# Designing a nanobody against a TusA family sulfurtransferase

The target is a sulfurtransferase TusA family protein from Pseudomonadota.

Target sequence: MGLFNRKAAPTAAVSTAPAAQVTLEDGNTYTISRVVDVLGDSCPRPQLMTKKALNEAASGAVIEVKVDNPTSMEALPTVMAAVNGTHLATLKADRYWRVFVRKN

Starting nanobody, numbered sequentially along its chain: QVQLVESGGALVQPGGSLRLSCAASGFTSEYYLMRWYRQAPGKEREWVAGIYSYSDSGKYEDSVKGRFTISRDDARNTVYLQMNSLKPEDTAVYYCAKTVYRPGGDDETYWGQGTQVTVSS

Folding the sequences together gives this model.
Amino acid sequence: MGLFNRKAAPTAAVSTAPAAQVTLEDGNTYTISRVVDVLGDSCPRPQLMTKKALNEAASGAVIEVKVDNPTSMEALPTVMAAVNGTHLATLKADRYWRVFVRKN
Amino acid sequence: QVQLVESGGALVQPGGSLRLSCAASGFTSEYYLMRWYRQAPGKEREWVAGIYSYSDSGKYEDSVKGRFTISRDDARNTVYLQMNSLKPEDTAVYYCAKTVYRPGGDDETYWGQGTQVTVSS
């Protein structure tokens, strides 16, 4: 909080997160336990690799899935119940999506 | 030399309205998240609302849902927080934060200086 003074309009302060973190619109910053890279993959491999990662994950772990297949990206939230997971967000990037899921 | 400047904070009576602005300058990324936080005296900073650069609607903390609205004006590089039906418990310093998403996963969060909102009779 040391950067927040009422009177001045300072240059915005930089807060660089440690590697493997993401901040989502719910106001939370999550540590990413694992990155599942399925760029270039099509169904069903992105879903299978995501399920595998969630099955191996400890409760509360957050996993980032990098996917560039639109059908696979849309399918990932729908498989969460089968693996006791929660879809947290899907962020757009330039040429792919960053899908964040949490093991319940 | 990036900058976030909040404005619009004031003293207002209960039931009143205010609109806060967060003007951003020096940023070039099109993939970002804007958030509003607030900090009341003696309390931890708490999240209020957020909106992604590619979304037309935001997400809200439960106690402000239905009273506060976050919005973007991309032409002016400004994010707003419209606060209606203000209550004494909304009294706080309000901060905007901008998180820039980077291809390598090195996201960076920038904070403004804050603007004081006081709701009191």

All structures and outcomes here come from comparing computer predictions of the interface, not from measurements.

## CDR3 and the neighbouring loops

What does G to D at position 105 do, where the binder's glycine only grazes target Q21 and R98? The modelled interaction stays about the same, so the starting design remains the baseline. The binder shifts its pose, and the aspartate finds no lasting partner on the target.

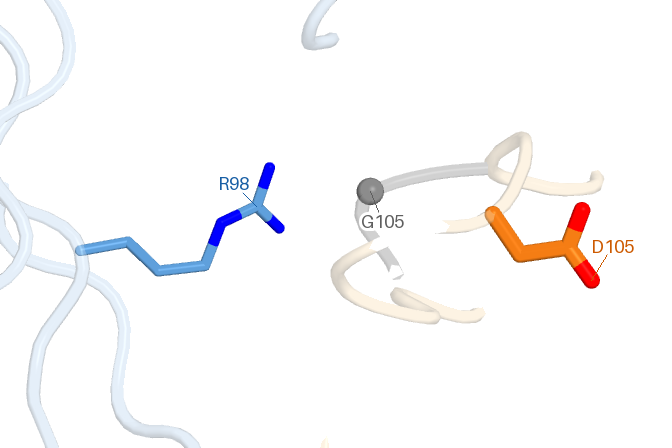
G to D at position 105 is shown near target R98, with the old residue gray, the new one orange and target residues blue. In every panel, a dashed line is a polar contact in that particular model; a bond that most other predictions lack is treated as absent in the text.

Does Y to L at position 110 matter, given that this CDR3 tyrosine has no stable contact with the target? Predicted binding is essentially unchanged, and the tyrosine stays. Leucine does not engage the target either, which suggests that the interface has no need of a ring here.

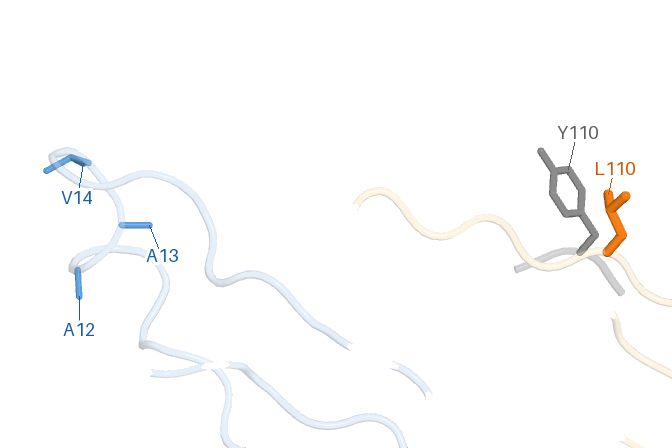
Y to L at position 110 is shown with target A12, A13 and V14.

What happens with L to V at position 33, Y to F at 52, Y to V at 101 and D to S at 106? Binder L33 rests against target T23, L24 and E25. Binder Y52 lies against target E25 and L91 and hydrogen-bonds to the E25 backbone. Binder Y101 also touches target L91 and bonds to the T23 backbone, while binder D106 has no regular partner.

The modelled interaction gets much weaker, and the design is dropped. No reliable pose emerges. Lost hydroxyls and reduced hydrophobic bulk are plausible causes, but their effects cannot be separated.

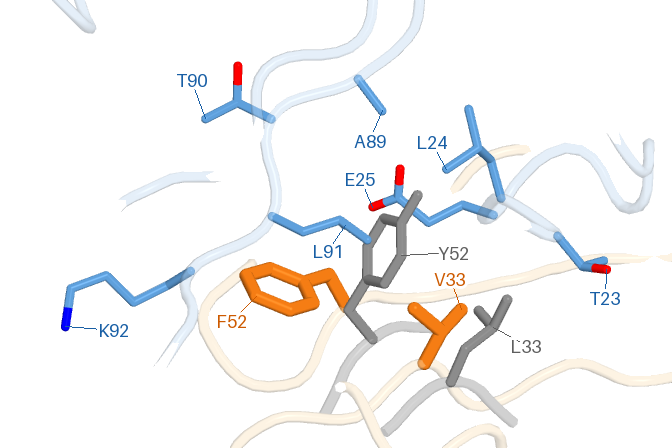
Y to F at position 52 and L to V at 33 appear with target T23 to E25 and A89 to K92.

How does Y to W at position 110 fare, enlarging a binder side chain that makes no steady contact? It leaves predicted binding about level, and the baseline stands. Tryptophan stays out of the interface just as tyrosine and leucine do, so the position appears tolerant.

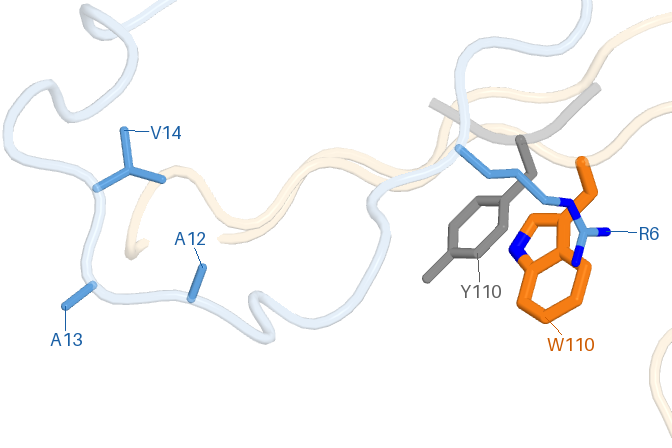
Y to W at position 110 is shown with target R6 and A12 to V14.

What follows from E to D at position 30, D to S at 56, V to I at 100 and G to S at 104? Binder E30 sits near the like charge of target D94, and the other three have no persistent contacts.

The modelled interaction hardly changes, and none of the substitutions is kept. The shorter D30 no longer stays close to target D94, but none of the new residues gains a partner. Any repulsion at that spot is probably minor.

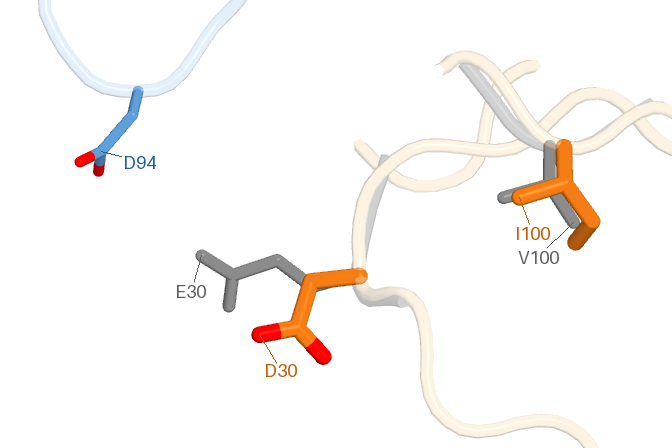
E to D at position 30 and V to I at 100 are shown with target D94.

## The tyrosines around target L91

What is the effect of Y to F at positions 52, 54 and 101, together with R to S at 102? These binder tyrosines hydrogen-bond to the target backbone at E25, T90 and T23, respectively. All lean on target L91, with Y52 also against target E25 and Y54 against target K92. Binder R102 just brushes target R98.

The set is predicted to impair binding severely and is discarded, with no trustworthy placement of the binder. Phenylalanine keeps the ring but lacks the hydroxyl, so one or more of the backbone hydrogen bonds probably matter. A role for the substitution at 102 cannot be excluded.

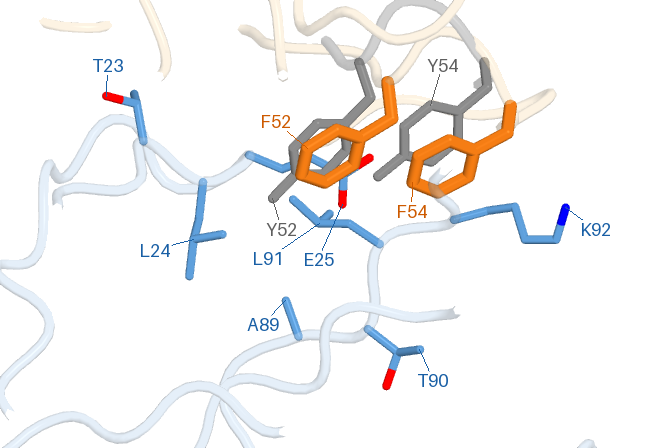
Y to F at positions 52 and 54 is shown with target T23 to E25 and A89 to K92.

What about Y to L at position 101 alone, replacing the tyrosine that bonds to the backbone of target T23 and touches L91? The modelled interaction becomes far weaker, so the tyrosine is retained. The new pose is too uncertain to read. Hydrophobicity alone seems insufficient here, perhaps because leucine offers neither the hydroxyl nor the reach of the ring.

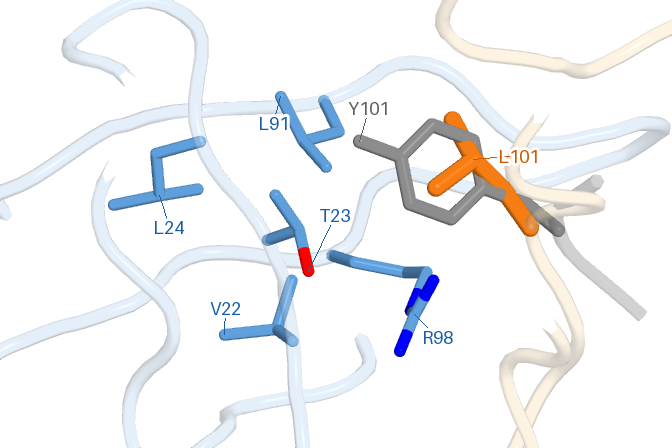
Y to L at position 101 appears among target V22 to L24, L91 and R98.

## CDR3 against the target's strands

What does D to E at position 107 do to a binder residue that forms a salt bridge with target R98? The modelled interaction gets much stronger, and this design becomes the baseline.

In place of that salt bridge, binder E107 lies along target V22 and T23 and hydrogen-bonds to both the backbone and the side chain of T23. The charge is the same, so the likely explanation is reach: an extra methylene lets the carboxylate meet this strand.

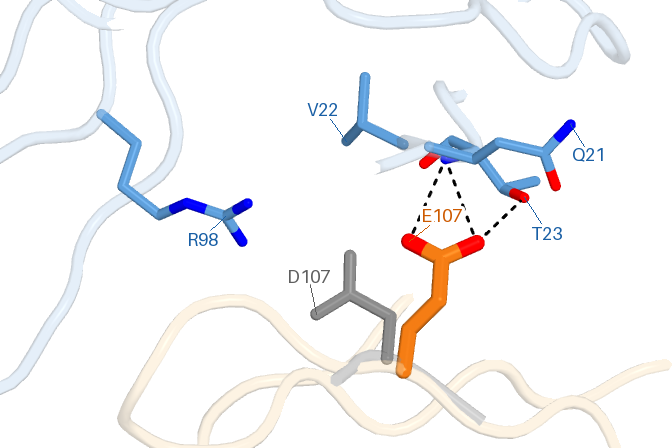
D to E at position 107 is shown with target Q21, V22, T23 and R98.

How does that baseline respond to E to R at position 30, R to Y at 102, G to S at 104 and G to D at 105? Of these binder residues, only G105 now reaches the target, skimming its Q21 and R98.

The combination is predicted to improve binding, and all four substitutions enter the baseline. Binder D105 forms salt bridges with target K66 and R98, rests against R98 and hydrogen-bonds to target Y96, despite the nearby negative charge of target E64. Binder R30 lightly touches target D94, while binder Y102 and S104 remain unengaged.

An acid suits this partly basic patch, but D105 cannot be given the credit. It arrives with other substitutions, and on its own it made no difference to the starting design.

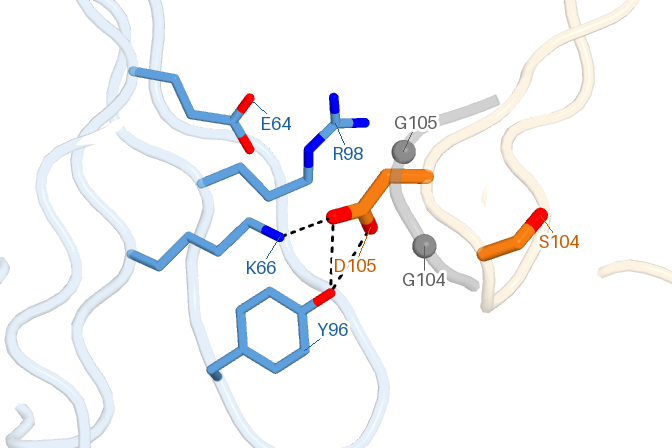
G to D at position 105 and G to S at 104 appear with target E64, K66, Y96 and R98.

## The target's E25 loop and the strands beside it

What comes of Y to H at position 31, L to I at 33, G to K at 50 and I to R at 51? Binder Y31 covers target K92, A93 and D94 and hydrogen-bonds to D94. Binder L33 sits on target T23 to E25, and binder G50 and I51 only just reach E25.

Predicted binding falls sharply, and the baseline is kept. The complex has no dependable pose. Positive charges near target E25 might look attractive, but long side chains may not fit there, and the substitutions at 31 and 33 could also contribute.

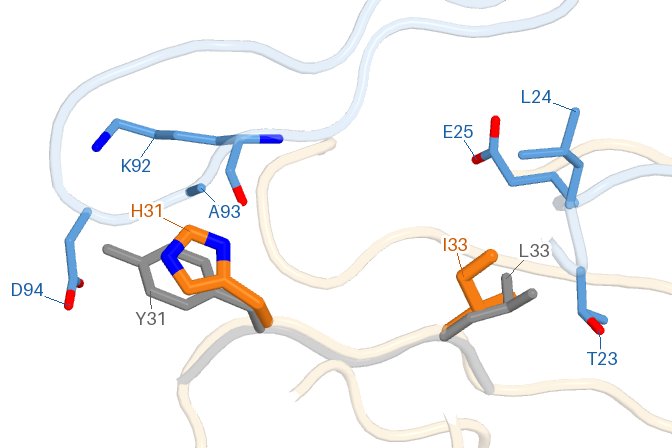
Y to H at position 31 and L to I at 33 are overlaid on the baseline pose beside target T23 to E25 and K92 to D94.

What does E to S at position 107 change, where the glutamate lies against target V22 and hydrogen-bonds to T23? It is predicted to impair binding greatly, so E107 stays. The binder moves, and its S107 makes a backbone-to-backbone hydrogen bond with target A17 instead. Like aspartate, serine is probably too short to reproduce the contacts with T23.

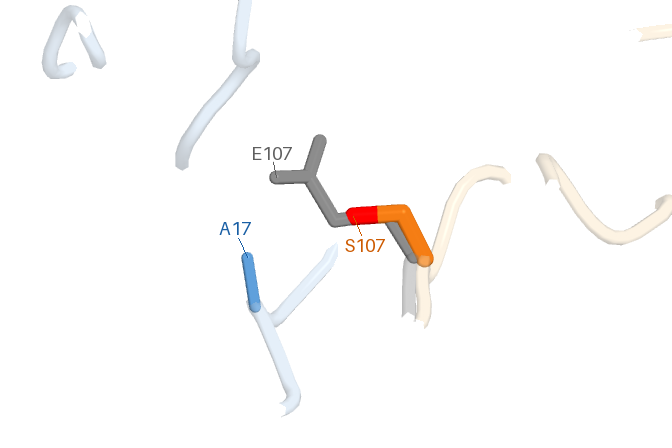
E to S at position 107 is shown near target A17, with the old binder superimposed on the new pose.

How does D to W at position 105 turn out, replacing the binder's partner for target K66, Y96 and R98? The modelled interaction is much weaker, and the design is set aside. Tryptophan holds no stable contact, although elsewhere binder K59 gains one with target D26. A bulky ring seems poorly suited to this charged patch.

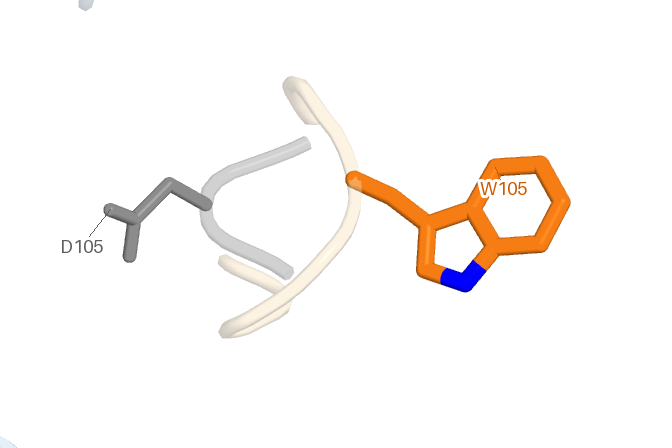
D to W at position 105 is shown with the old binder superimposed on the new pose and no target residue in view.

What about G to Y at position 50, where the binder has only a glancing contact with target E25? A large loss of predicted binding follows, and glycine is kept. With no convincing pose, the contacts cannot explain the result. Crowding against the target's E25 loop is a reasonable guess that also fits the earlier design with lysine here.

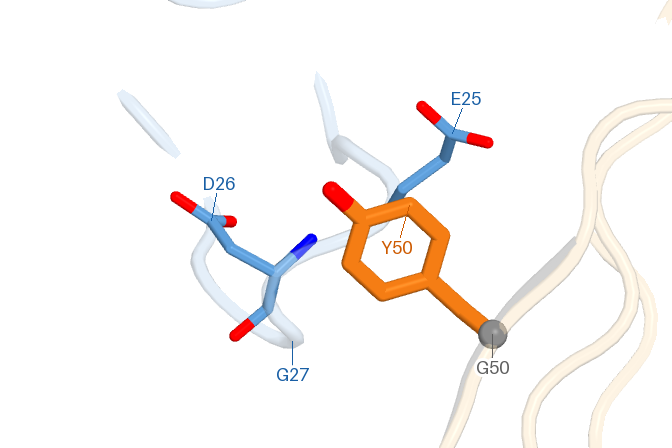
G to Y at position 50 is overlaid on the baseline pose beside target E25, D26 and G27.

What happens with L to H at position 33, where leucine nestles against target T23, L24 and E25? The modelled interaction weakens greatly, leaving the baseline in place. The binder can no longer be positioned with confidence. A flat, polar ring probably cannot match the fit of leucine against this stretch.

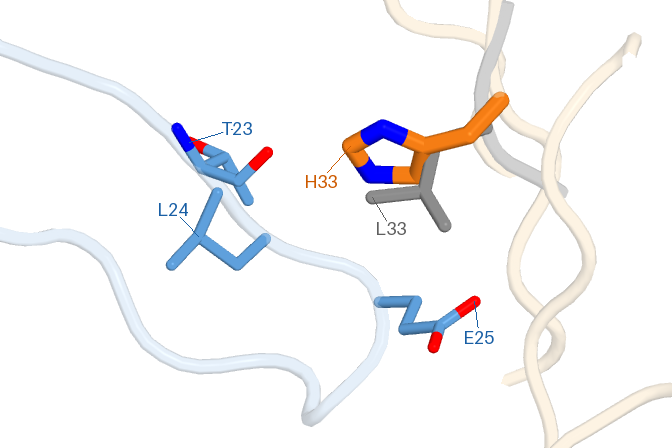
L to H at position 33 is shown with target T23, L24 and E25.

## CDR1, CDR3 and the rim of the interface

What results from R to D at position 30, Y to F at 52, Y to V at 101 and D to G at 105? Binder R30 brushes target D94, and binder Y52 rests on target E25 and L91. Binder Y101 engages target T23 and L91, and binder D105 engages target K66, Y96 and R98.

Together these are predicted to impair binding heavily, and none is carried forward. The pose is unresolved. Losing Y101 could be enough, judging by the leucine substitution there, but this design does not isolate it.

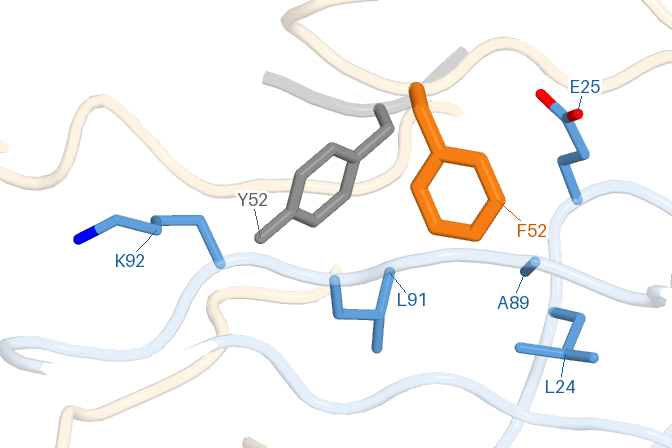
Y to F at position 52 appears with target L24, E25, A89, L91 and K92.

How do S to F at position 29, R to E at 30, D to G at 105 and E to D at 107 act together? Binder S29 has no lasting contact, and binder R30 grazes target D94. Binder D105 pairs with target K66 and R98, and binder E107 holds target V22 and T23.

The modelled interaction gets far weaker, and the baseline holds. No clear binding arrangement is found. Shortening residue 107 undoes a large earlier gain and is a likely contributor, though the other substitutions may share the blame.

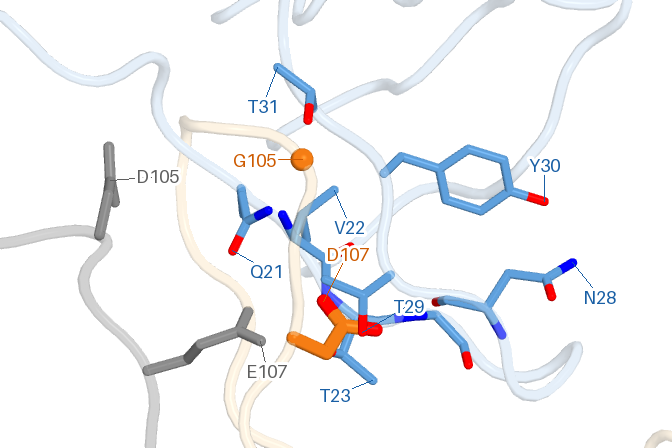
E to D at position 107 and D to G at 105 are overlaid on the baseline pose with target Q21 to L24 and N28 to Y31.

What does D to S at position 105 do, given the aspartate's salt bridges to target K66 and R98 and its hydrogen bond to Y96? Predicted binding is about the same, and the baseline keeps D105.

Serine makes only faint contact with target E64, K66, Y96 and R98, so the salt bridges appear dispensable. Their benefit may be offset by repulsion from target E64 and the cost of stripping water from charged groups.

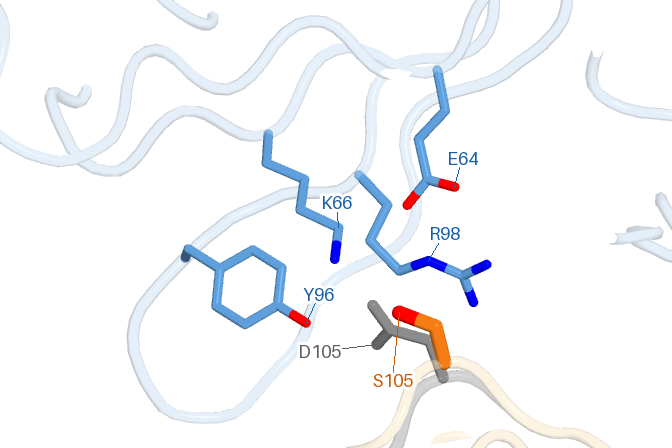
D to S at position 105 is shown with target E64, K66, Y96 and R98.

What is the effect of Y to N at position 31, where the ring lies across target K92 to D94 and hydrogen-bonds to D94? The modelled interaction gets stronger, and N31 joins the baseline.

The asparagine gives up those contacts for a hydrogen bond to the backbone of target K92, while binder Y52 loses its contact with target E25. A compact amide may suit the backbone here better than a large ring does.

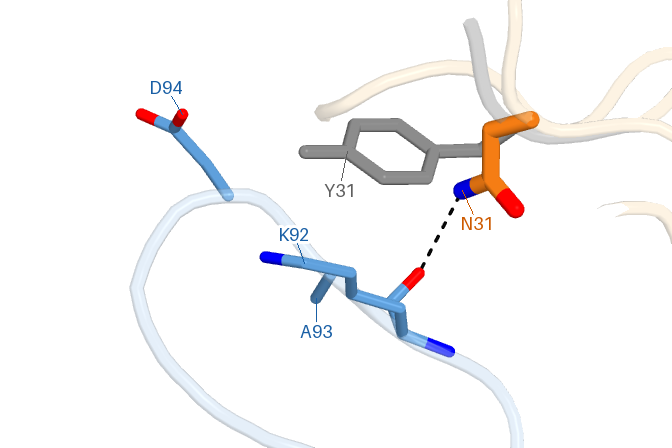
Y to N at position 31 is shown with target K92, A93 and D94.

## The whole interface

The best design carries E to R at position 30, Y to N at 31, R to Y at 102, G to S at 104, G to D at 105 and D to E at 107. Its modelled interaction is much stronger than that of the starting design, and its interface is predicted with moderate confidence.

Final sequence: QVQLVESGGALVQPGGSLRLSCAASGFTSRNYLMRWYRQAPGKEREWVAGIYSYSDSGKYEDSVKGRFTISRDDARNTVYLQMNSLKPEDTAVYYCAKTVYYPSDDEETYWGQGTQVTVSS

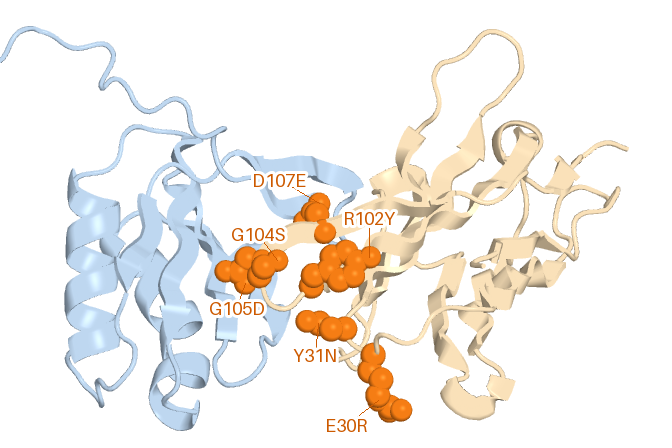
The final complex shows the target in pale blue and the binder in pale orange, with side chains that differ from the start as orange spheres.

The predictions favor a binder that hydrogen-bonds to the target's backbone along T23 to G27 and L88 to K92. The clearest preferences are glutamate at binder position 107 and tyrosine at 101, both reaching target T23, and asparagine at 31, reaching target K92. Leucine at 33 supplies packing against target T23 to E25.

Binder Y52 and Y54 lie against target L91 and K92 and seem worth keeping, though neither is changed alone. Binder Y37, W47 and K59 bond to the target backbone at G27, E25 and L88, respectively, but no substitution tests them. Position 105 accepts a small polar residue, either aspartate or serine, and position 110 appears to matter little.

The predictions disfavor a shorter side chain at binder position 107, leucine at 101, histidine at 33, bulky residues at 50 or 105, and designs that remove several interface tyrosine hydroxyls together.